# Side-chain swaps in a minibinder against integration host factor subunit beta

The starting design is a helical minibinder of 81 residues that lays its second and third helices against integration host factor subunit beta from Planctomycetota. All structures and changes in binding described here come from computational prediction, and none from experiment.

Target sequence: MNTITKRDLVQRISETTGVQQQKAKEVIQHFFDAIIQELSDGNRLEFRDFGVFEPKSKAARMARNPRTGDRIAVPEKVTVKFKSGRMMKERLQPEGPELSQETNGLPPMTP

Starting design: SSEIDEEMRRTIREMARALRELRRRMEAGEFSGKKAEVIFMLLIAGDFALRIVKKKGKISESLLKAMEGFAELFEAILKKS

On binder helix 2, Val38 and Leu42 meet target Ile13, Phe48 lies among target Phe31, Ile35, Leu45 and Phe47, and Lys56 forms a salt bridge with target Glu38. On helix 3, Leu63 rests on target Ala34, Phe70 covers target Val27 and Phe31, and Leu73 reaches target Ile13, Thr17, Val19 and Val27. Each variant introduces swaps into the template, the best binder so far.

## Arg51Tyr + Lys65Asn

Arg51Tyr + Lys65Asn is predicted to be strongly deleterious. In the template, Arg51 lies against target Phe47 and Lys65 against target His30. Their long side chains may suit these rings, but the variant cannot be placed reliably, so its contacts are unknown.

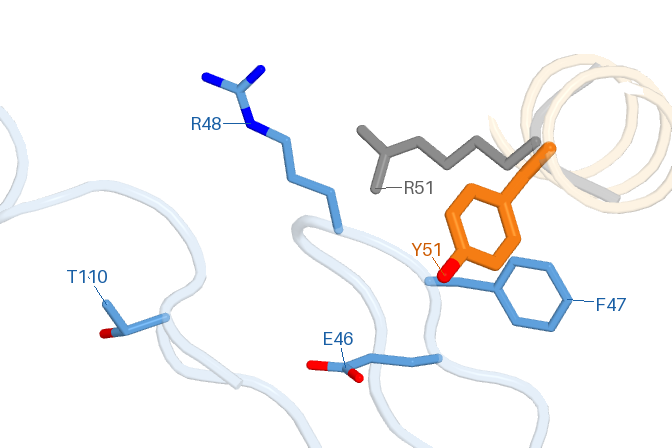
Arg51Tyr near target Phe47 and Arg48, with the old side chain gray, the new one orange and target residues blue. In every panel, a dashed line is a polar contact in that particular model; the text follows the consensus of the predictions, so the two can differ.

## Phe48Tyr + Lys65Asp

The prediction for Phe48Tyr + Lys65Asp is severely deleterious. One swap adds a hydroxyl to a ring in the hydrophobic patch around target Phe31; the other puts a short acid beside target His30. With no dependable model of the complex, neither can be singled out.

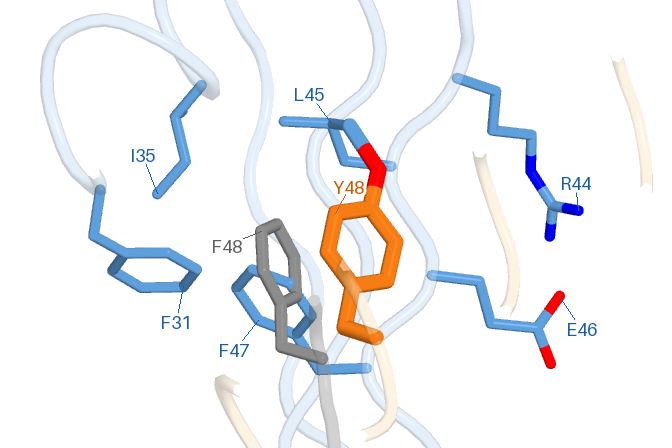
Phe48Tyr among target Phe31, Ile35, Leu45 and Phe47.

## Val38Glu + Met41Asp

Together, Val38Glu + Met41Asp are predicted to be highly deleterious. Binder Val38 originally touches target Arg12, Ile13 and Thr16, while binder Met41 touches target Leu9. No credible binding mode emerges, plausibly because carboxylates are costly to bury against aliphatic side chains.

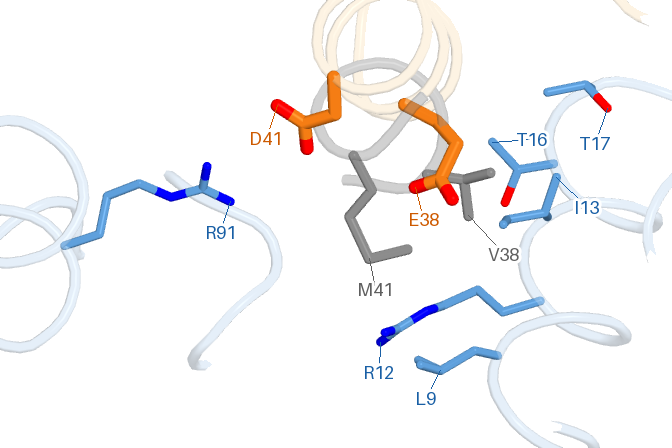
Val38Glu + Met41Asp beside target Leu9, Arg12, Ile13 and Thr16.

## Leu63Ala + Gly69Asp

A large deleterious effect is predicted for Leu63Ala + Gly69Asp. Alanine shortens the side chain covering target Ala34, and aspartate adds bulk and charge where glycine only grazes target Val27. Either could unseat helix 3, although the variant's position is too uncertain to tell.

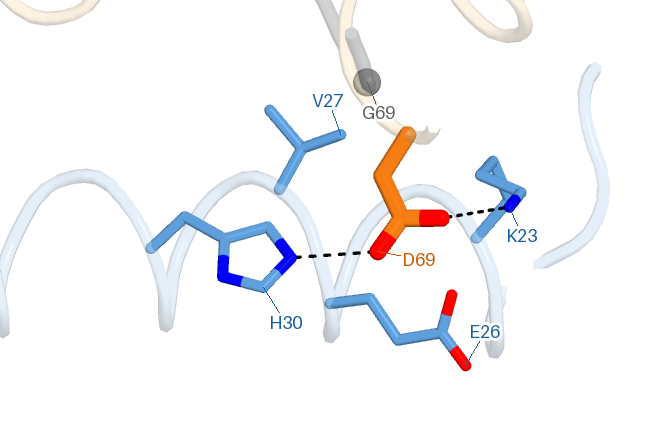
Gly69Asp near target Glu26, Val27 and His30.

## Glu72Phe + Lys80Arg

Glu72Phe + Lys80Arg is predicted to be beneficial and becomes the template. Binder position 72 trades a salt bridge with target Lys23 for a ring lying against that lysine and target Val19. Binder Arg80 settles on target Thr17, which the old lysine only brushed. Both swaps may extend the buried surface of helix 3, and their contributions cannot be separated.

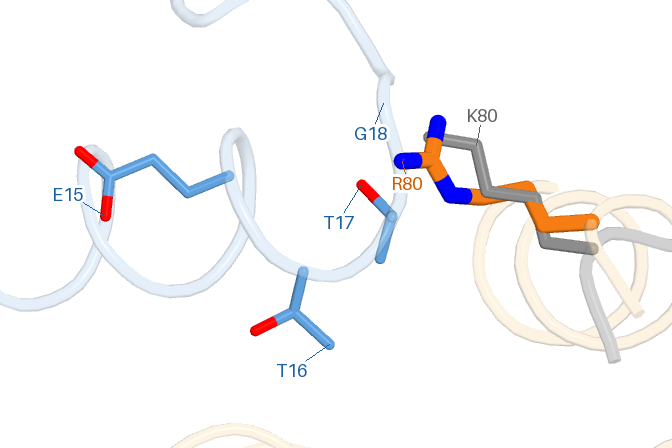
Lys80Arg beside target Thr16, Thr17 and Gly18.

## Leu43Trp + Ala76Arg

Against the new template, Leu43Trp + Ala76Arg is predicted to be deleterious. Binder Leu43 skims target Met109, whereas tryptophan finds no lasting partner. At position 76, alanine's contact with target Thr17 gives way to arginine touching target Val19 and hydrogen bonding to the target Gly18 backbone. These gains apparently fail to offset the pair's costs.

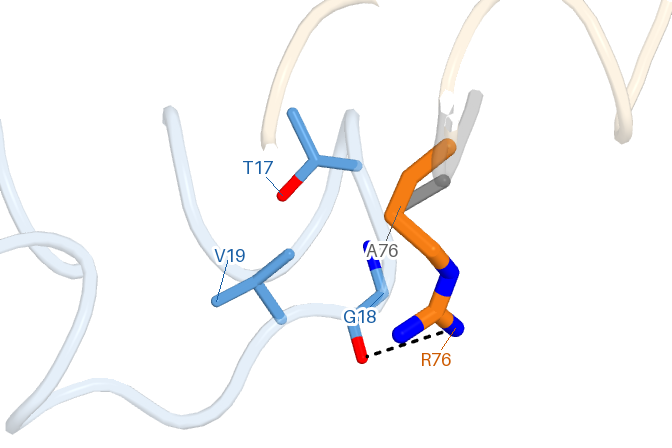
Ala76Arg with target Thr17, Gly18 and Val19.

## Glu27Lys + Leu63Met

Glu27Lys + Leu63Met is predicted to be neutral and is not retained. Position 27, on binder helix 1, merely shifts a faint contact from target Leu106 to Met109. Methionine covers target Ala34 as leucine does, suggesting that a similarly sized nonpolar residue suffices.

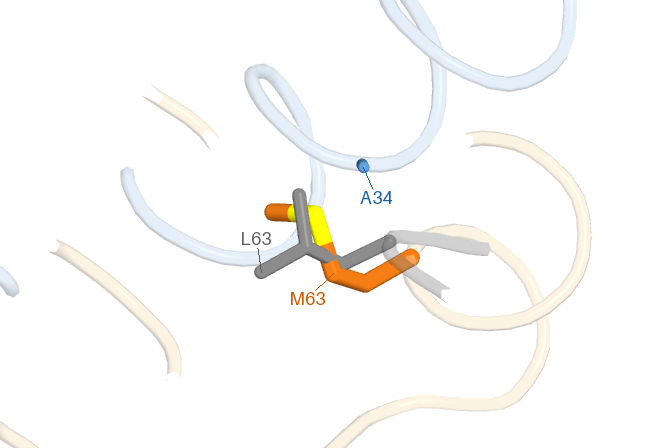
Leu63Met against target Ala34.

## Leu42Val + Phe70Leu

Predictions make Leu42Val + Phe70Leu strongly deleterious. Valine loses the steady contact with target Ile13, and leucine keeps target Val27 but loses target Phe31. Both replacements are hydrophobic, so reach and shape probably matter in this central region too.

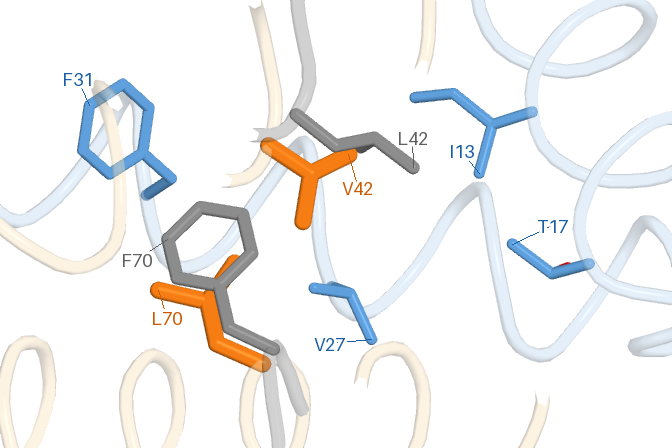
Leu42Val + Phe70Leu facing target Ile13, Val27 and Phe31.

## Met26Phe + Phe48Tyr

For Met26Phe + Phe48Tyr, the predicted effect is deleterious. Binder position 26, on helix 1, loses its contact with target Leu106. The tyrosine keeps target Phe47, meets target Leu45 and Glu46, and hydrogen bonds to the latter's backbone, but leaves target Phe31. Either loss could be responsible.

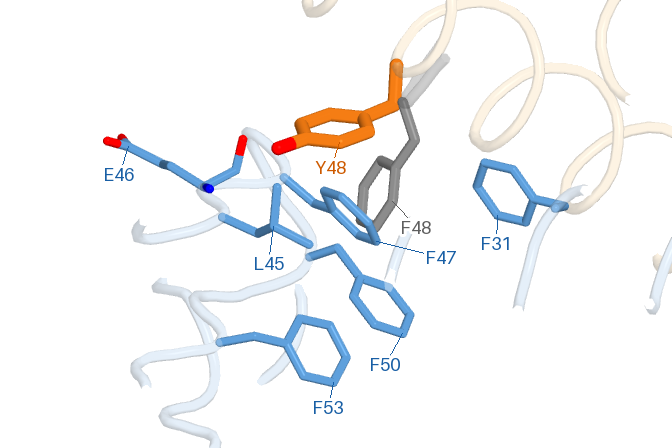
Phe48Tyr with target Phe31, Leu45, Glu46 and Phe47.

## Phe48Leu + Ile52Phe

Phe48Leu + Ile52Phe is predicted to be deleterious. Binder position 48 still touches target Phe31 and Phe47, and position 52 still touches target Glu38 and Leu45, so the contacts leave this result unexplained.

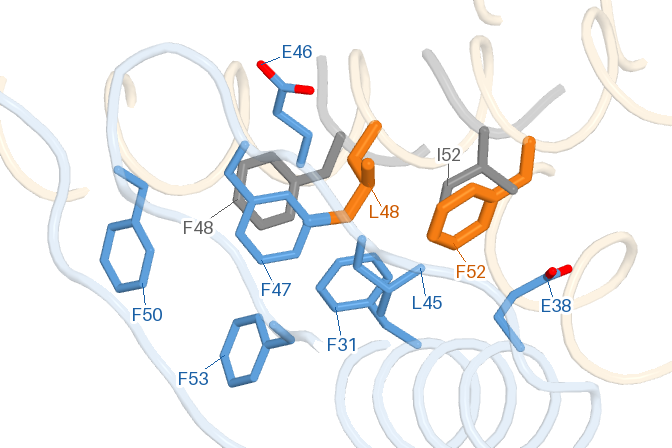
Phe48Leu + Ile52Phe near target Phe31, Glu38, Leu45 and Phe47.

## Phe70Pro + Arg80Ile

A severely deleterious outcome is predicted for Phe70Pro + Arg80Ile. The swaps remove the ring covering target Val27 and Phe31 and the arginine resting on target Thr17. Proline probably also distorts helix 3, and no trustworthy complex is obtained.

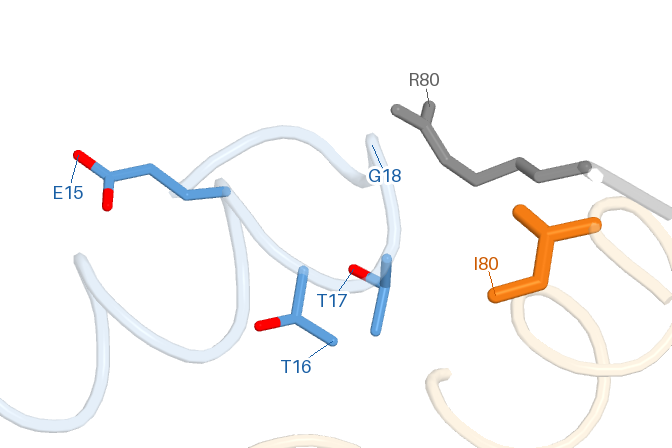
Arg80Ile near target Thr16 and Thr17, with the variant overlaid on the template's pose.

## Leu63Lys + Arg80Gly

Leu63Lys + Arg80Gly is predicted to be highly deleterious. The new lysine leaves target Ala34 to pair with target Glu38, while binder Lys56 loses its own bridge to that glutamate, suggesting competition. Glycine gives up target Thr17. Elsewhere, binder Ser62 loses target Ala34, although binder Ala49 gains target Phe31.

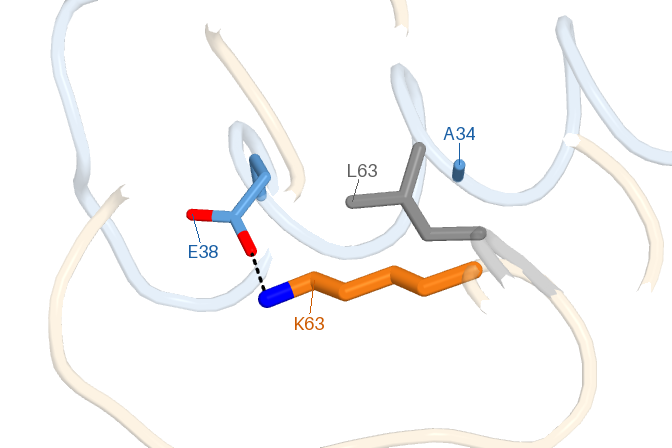
Leu63Lys with target Ala34 and Glu38.

## Leu43Thr + Asp47Glu

The prediction for Leu43Thr + Asp47Glu is neutral, leaving the template unchanged. The original residues only graze target Met109 and Pro111, respectively, and their replacements make no persistent contact. These light touches on the target's tail appear dispensable.

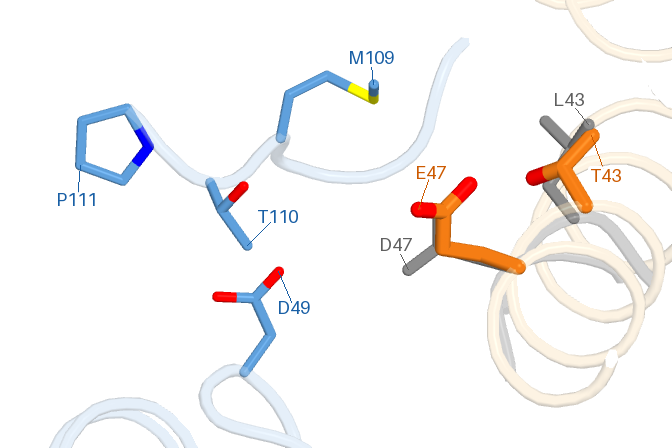
Leu43Thr + Asp47Glu near target Asp49, Met109 and Pro111.

## Phe48Asn + Ser62Asn

A beneficial effect is predicted for Phe48Asn + Ser62Asn, and both swaps enter the template. Binder Asn48 gives up target Phe31, keeps target Phe47 and hydrogen bonds to the backbone of target Arg48. Binder Asn62 touches target Asp33 and Ala34, as serine did.

Along helix 2, binder Met41, Ile44 and Arg51 gain target Phe50, Asp49 and Arg48, respectively, while binder Ile52 loses target Glu38. A compact amide may let the helix settle against this target loop in a way that leucine and tyrosine cannot, though no variant isolates its effect.

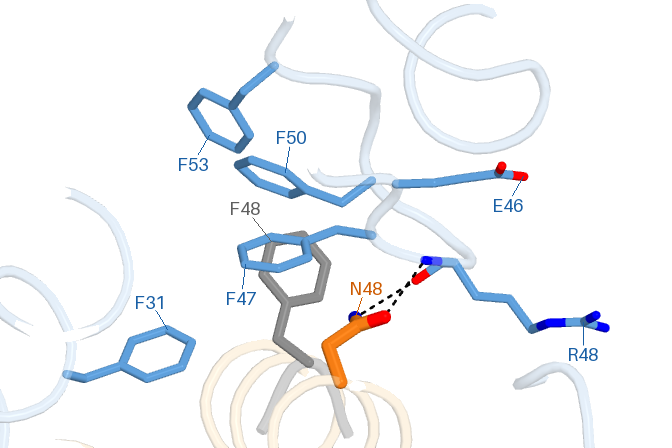
Phe48Asn beside target Phe31, Phe47, Arg48 and Phe50.

## Ala49Gly + Gly69Pro

Ala49Gly + Gly69Pro is predicted to be strongly deleterious. The original residues make only marginal contact, with target Phe31 and Val27 respectively, yet the variant has no reliable placement. Glycine tends to loosen helices and proline to kink them, so damage to the fold is plausible.

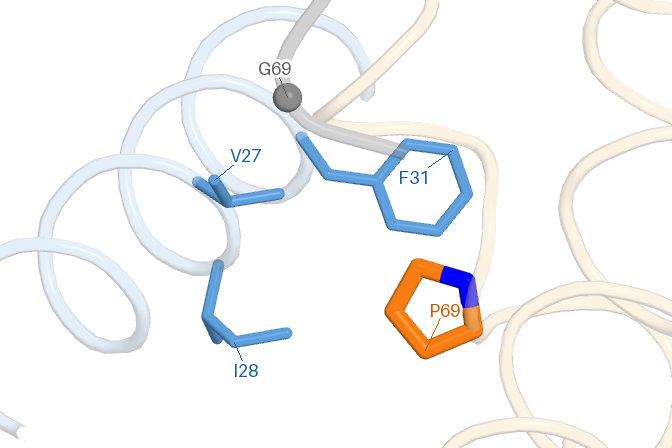
Gly69Pro near target Val27 and Phe31, with the variant superimposed on the template's pose.

## Leu42Pro + Lys56Arg

With Leu42Pro + Lys56Arg, the prediction is severely deleterious. Arginine preserves the salt bridge to target Glu38, whereas proline scarcely reaches target Ile13 and may bend helix 2. That makes proline the likelier cause.

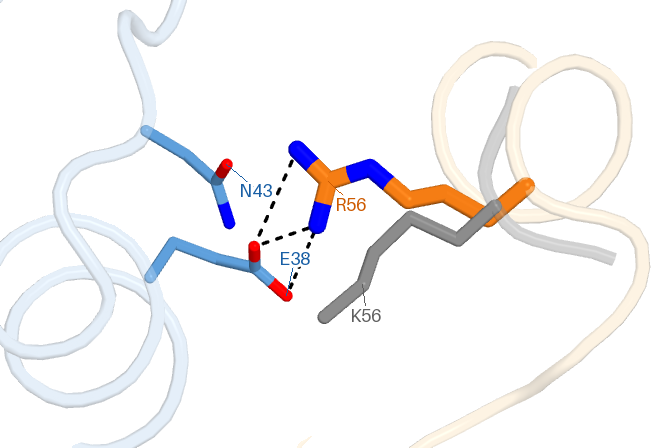
Lys56Arg with target Glu38 and Asn43.

## Leu63Ala + Ala76Val

Leu63Ala + Ala76Val is predicted to be highly deleterious. Binder position 63 nearly loses target Ala34, and position 76 moves from target Thr17 to Val19. Helix 2 seems to shift as well: its Ala49 gains target Phe31 and its Ile52 target Glu38 and Phe47, but its Ile39 leaves target Thr16, and its Phe40 and Leu43 leave target Met109.

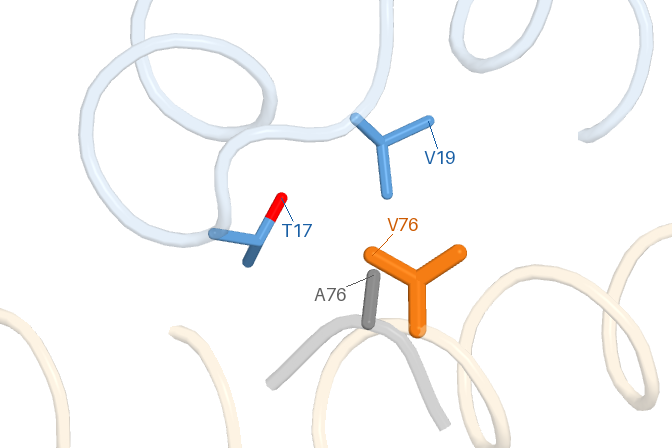
Ala76Val beside target Thr17 and Val19.

## Ile44Leu + Lys65Gln

A neutral result is predicted for Ile44Leu + Lys65Gln, which is not carried forward. Leucine keeps target Asp49 and adds target Phe50, and binder Met26 picks up target Leu106, without evident advantage. Glutamine stays against target His30, suggesting that binder position 65 needs no positive charge.

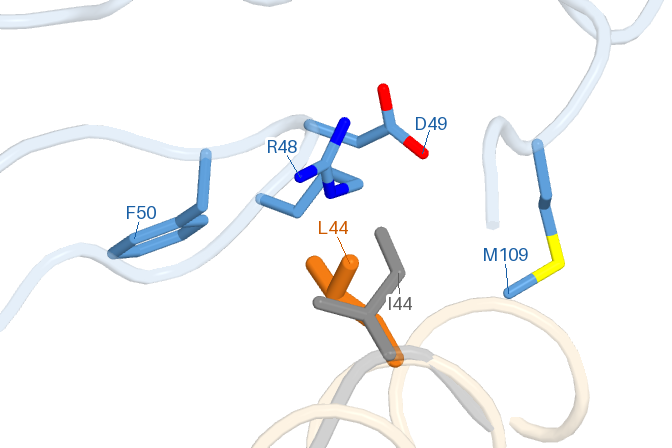
Ile44Leu near target Asp49 and Phe50.

## Val38Thr + Phe72Tyr

Val38Thr + Phe72Tyr is predicted to be neutral, so the template stands. Threonine retains target Ile13 and Thr16, and tyrosine retains target Val19 and Lys23. Each roughly preserves the old shape, which may explain why the hydroxyls are tolerated.

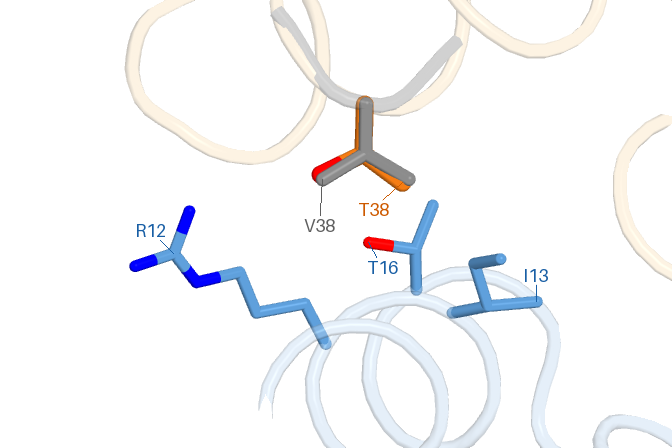
Val38Thr with target Arg12, Ile13 and Thr16.

## Phe48Asn + Ser62Asn + Glu72Phe + Lys80Arg

The best design overall carries these four swaps. Its interface is modelled with confidence, and its predicted binding is far better than that of the starting design.

Final design: SSEIDEEMRRTIREMARALRELRRRMEAGEFSGKKAEVIFMLLIAGDNALRIVKKKGKISENLLKAMEGFAFLFEAILKRS

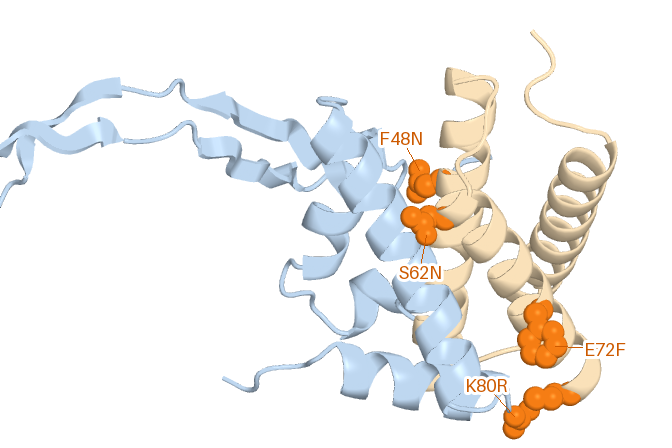
The final complex, with the target pale blue, the binder pale orange and side chains that differ from the start as orange spheres.

Because the swaps come in pairs, preferences at single positions are inferences. The predictions favor a substantial hydrophobic core: binder Leu42 on target Ile13, Phe70 on target Val27 and Phe31, and leucine or methionine at position 63 over target Ala34. Binder Leu73, never varied, belongs to the same surface.

Around this core, they favor asparagine at binder position 48 for the target Arg48 backbone, accompanied by binder Asn62, and an aromatic ring at position 72 over target Val19 and Lys23, accompanied by binder Arg80 on target Thr17. Binder Lys56 remains paired with target Glu38, position 38 accepts valine or threonine, position 65 lysine or glutamine, and position 76 seems best left as alanine. The predictions disfavor proline within the helices, smaller core residues, acids facing the target's hydrophobic surface, and a second lysine competing for target Glu38.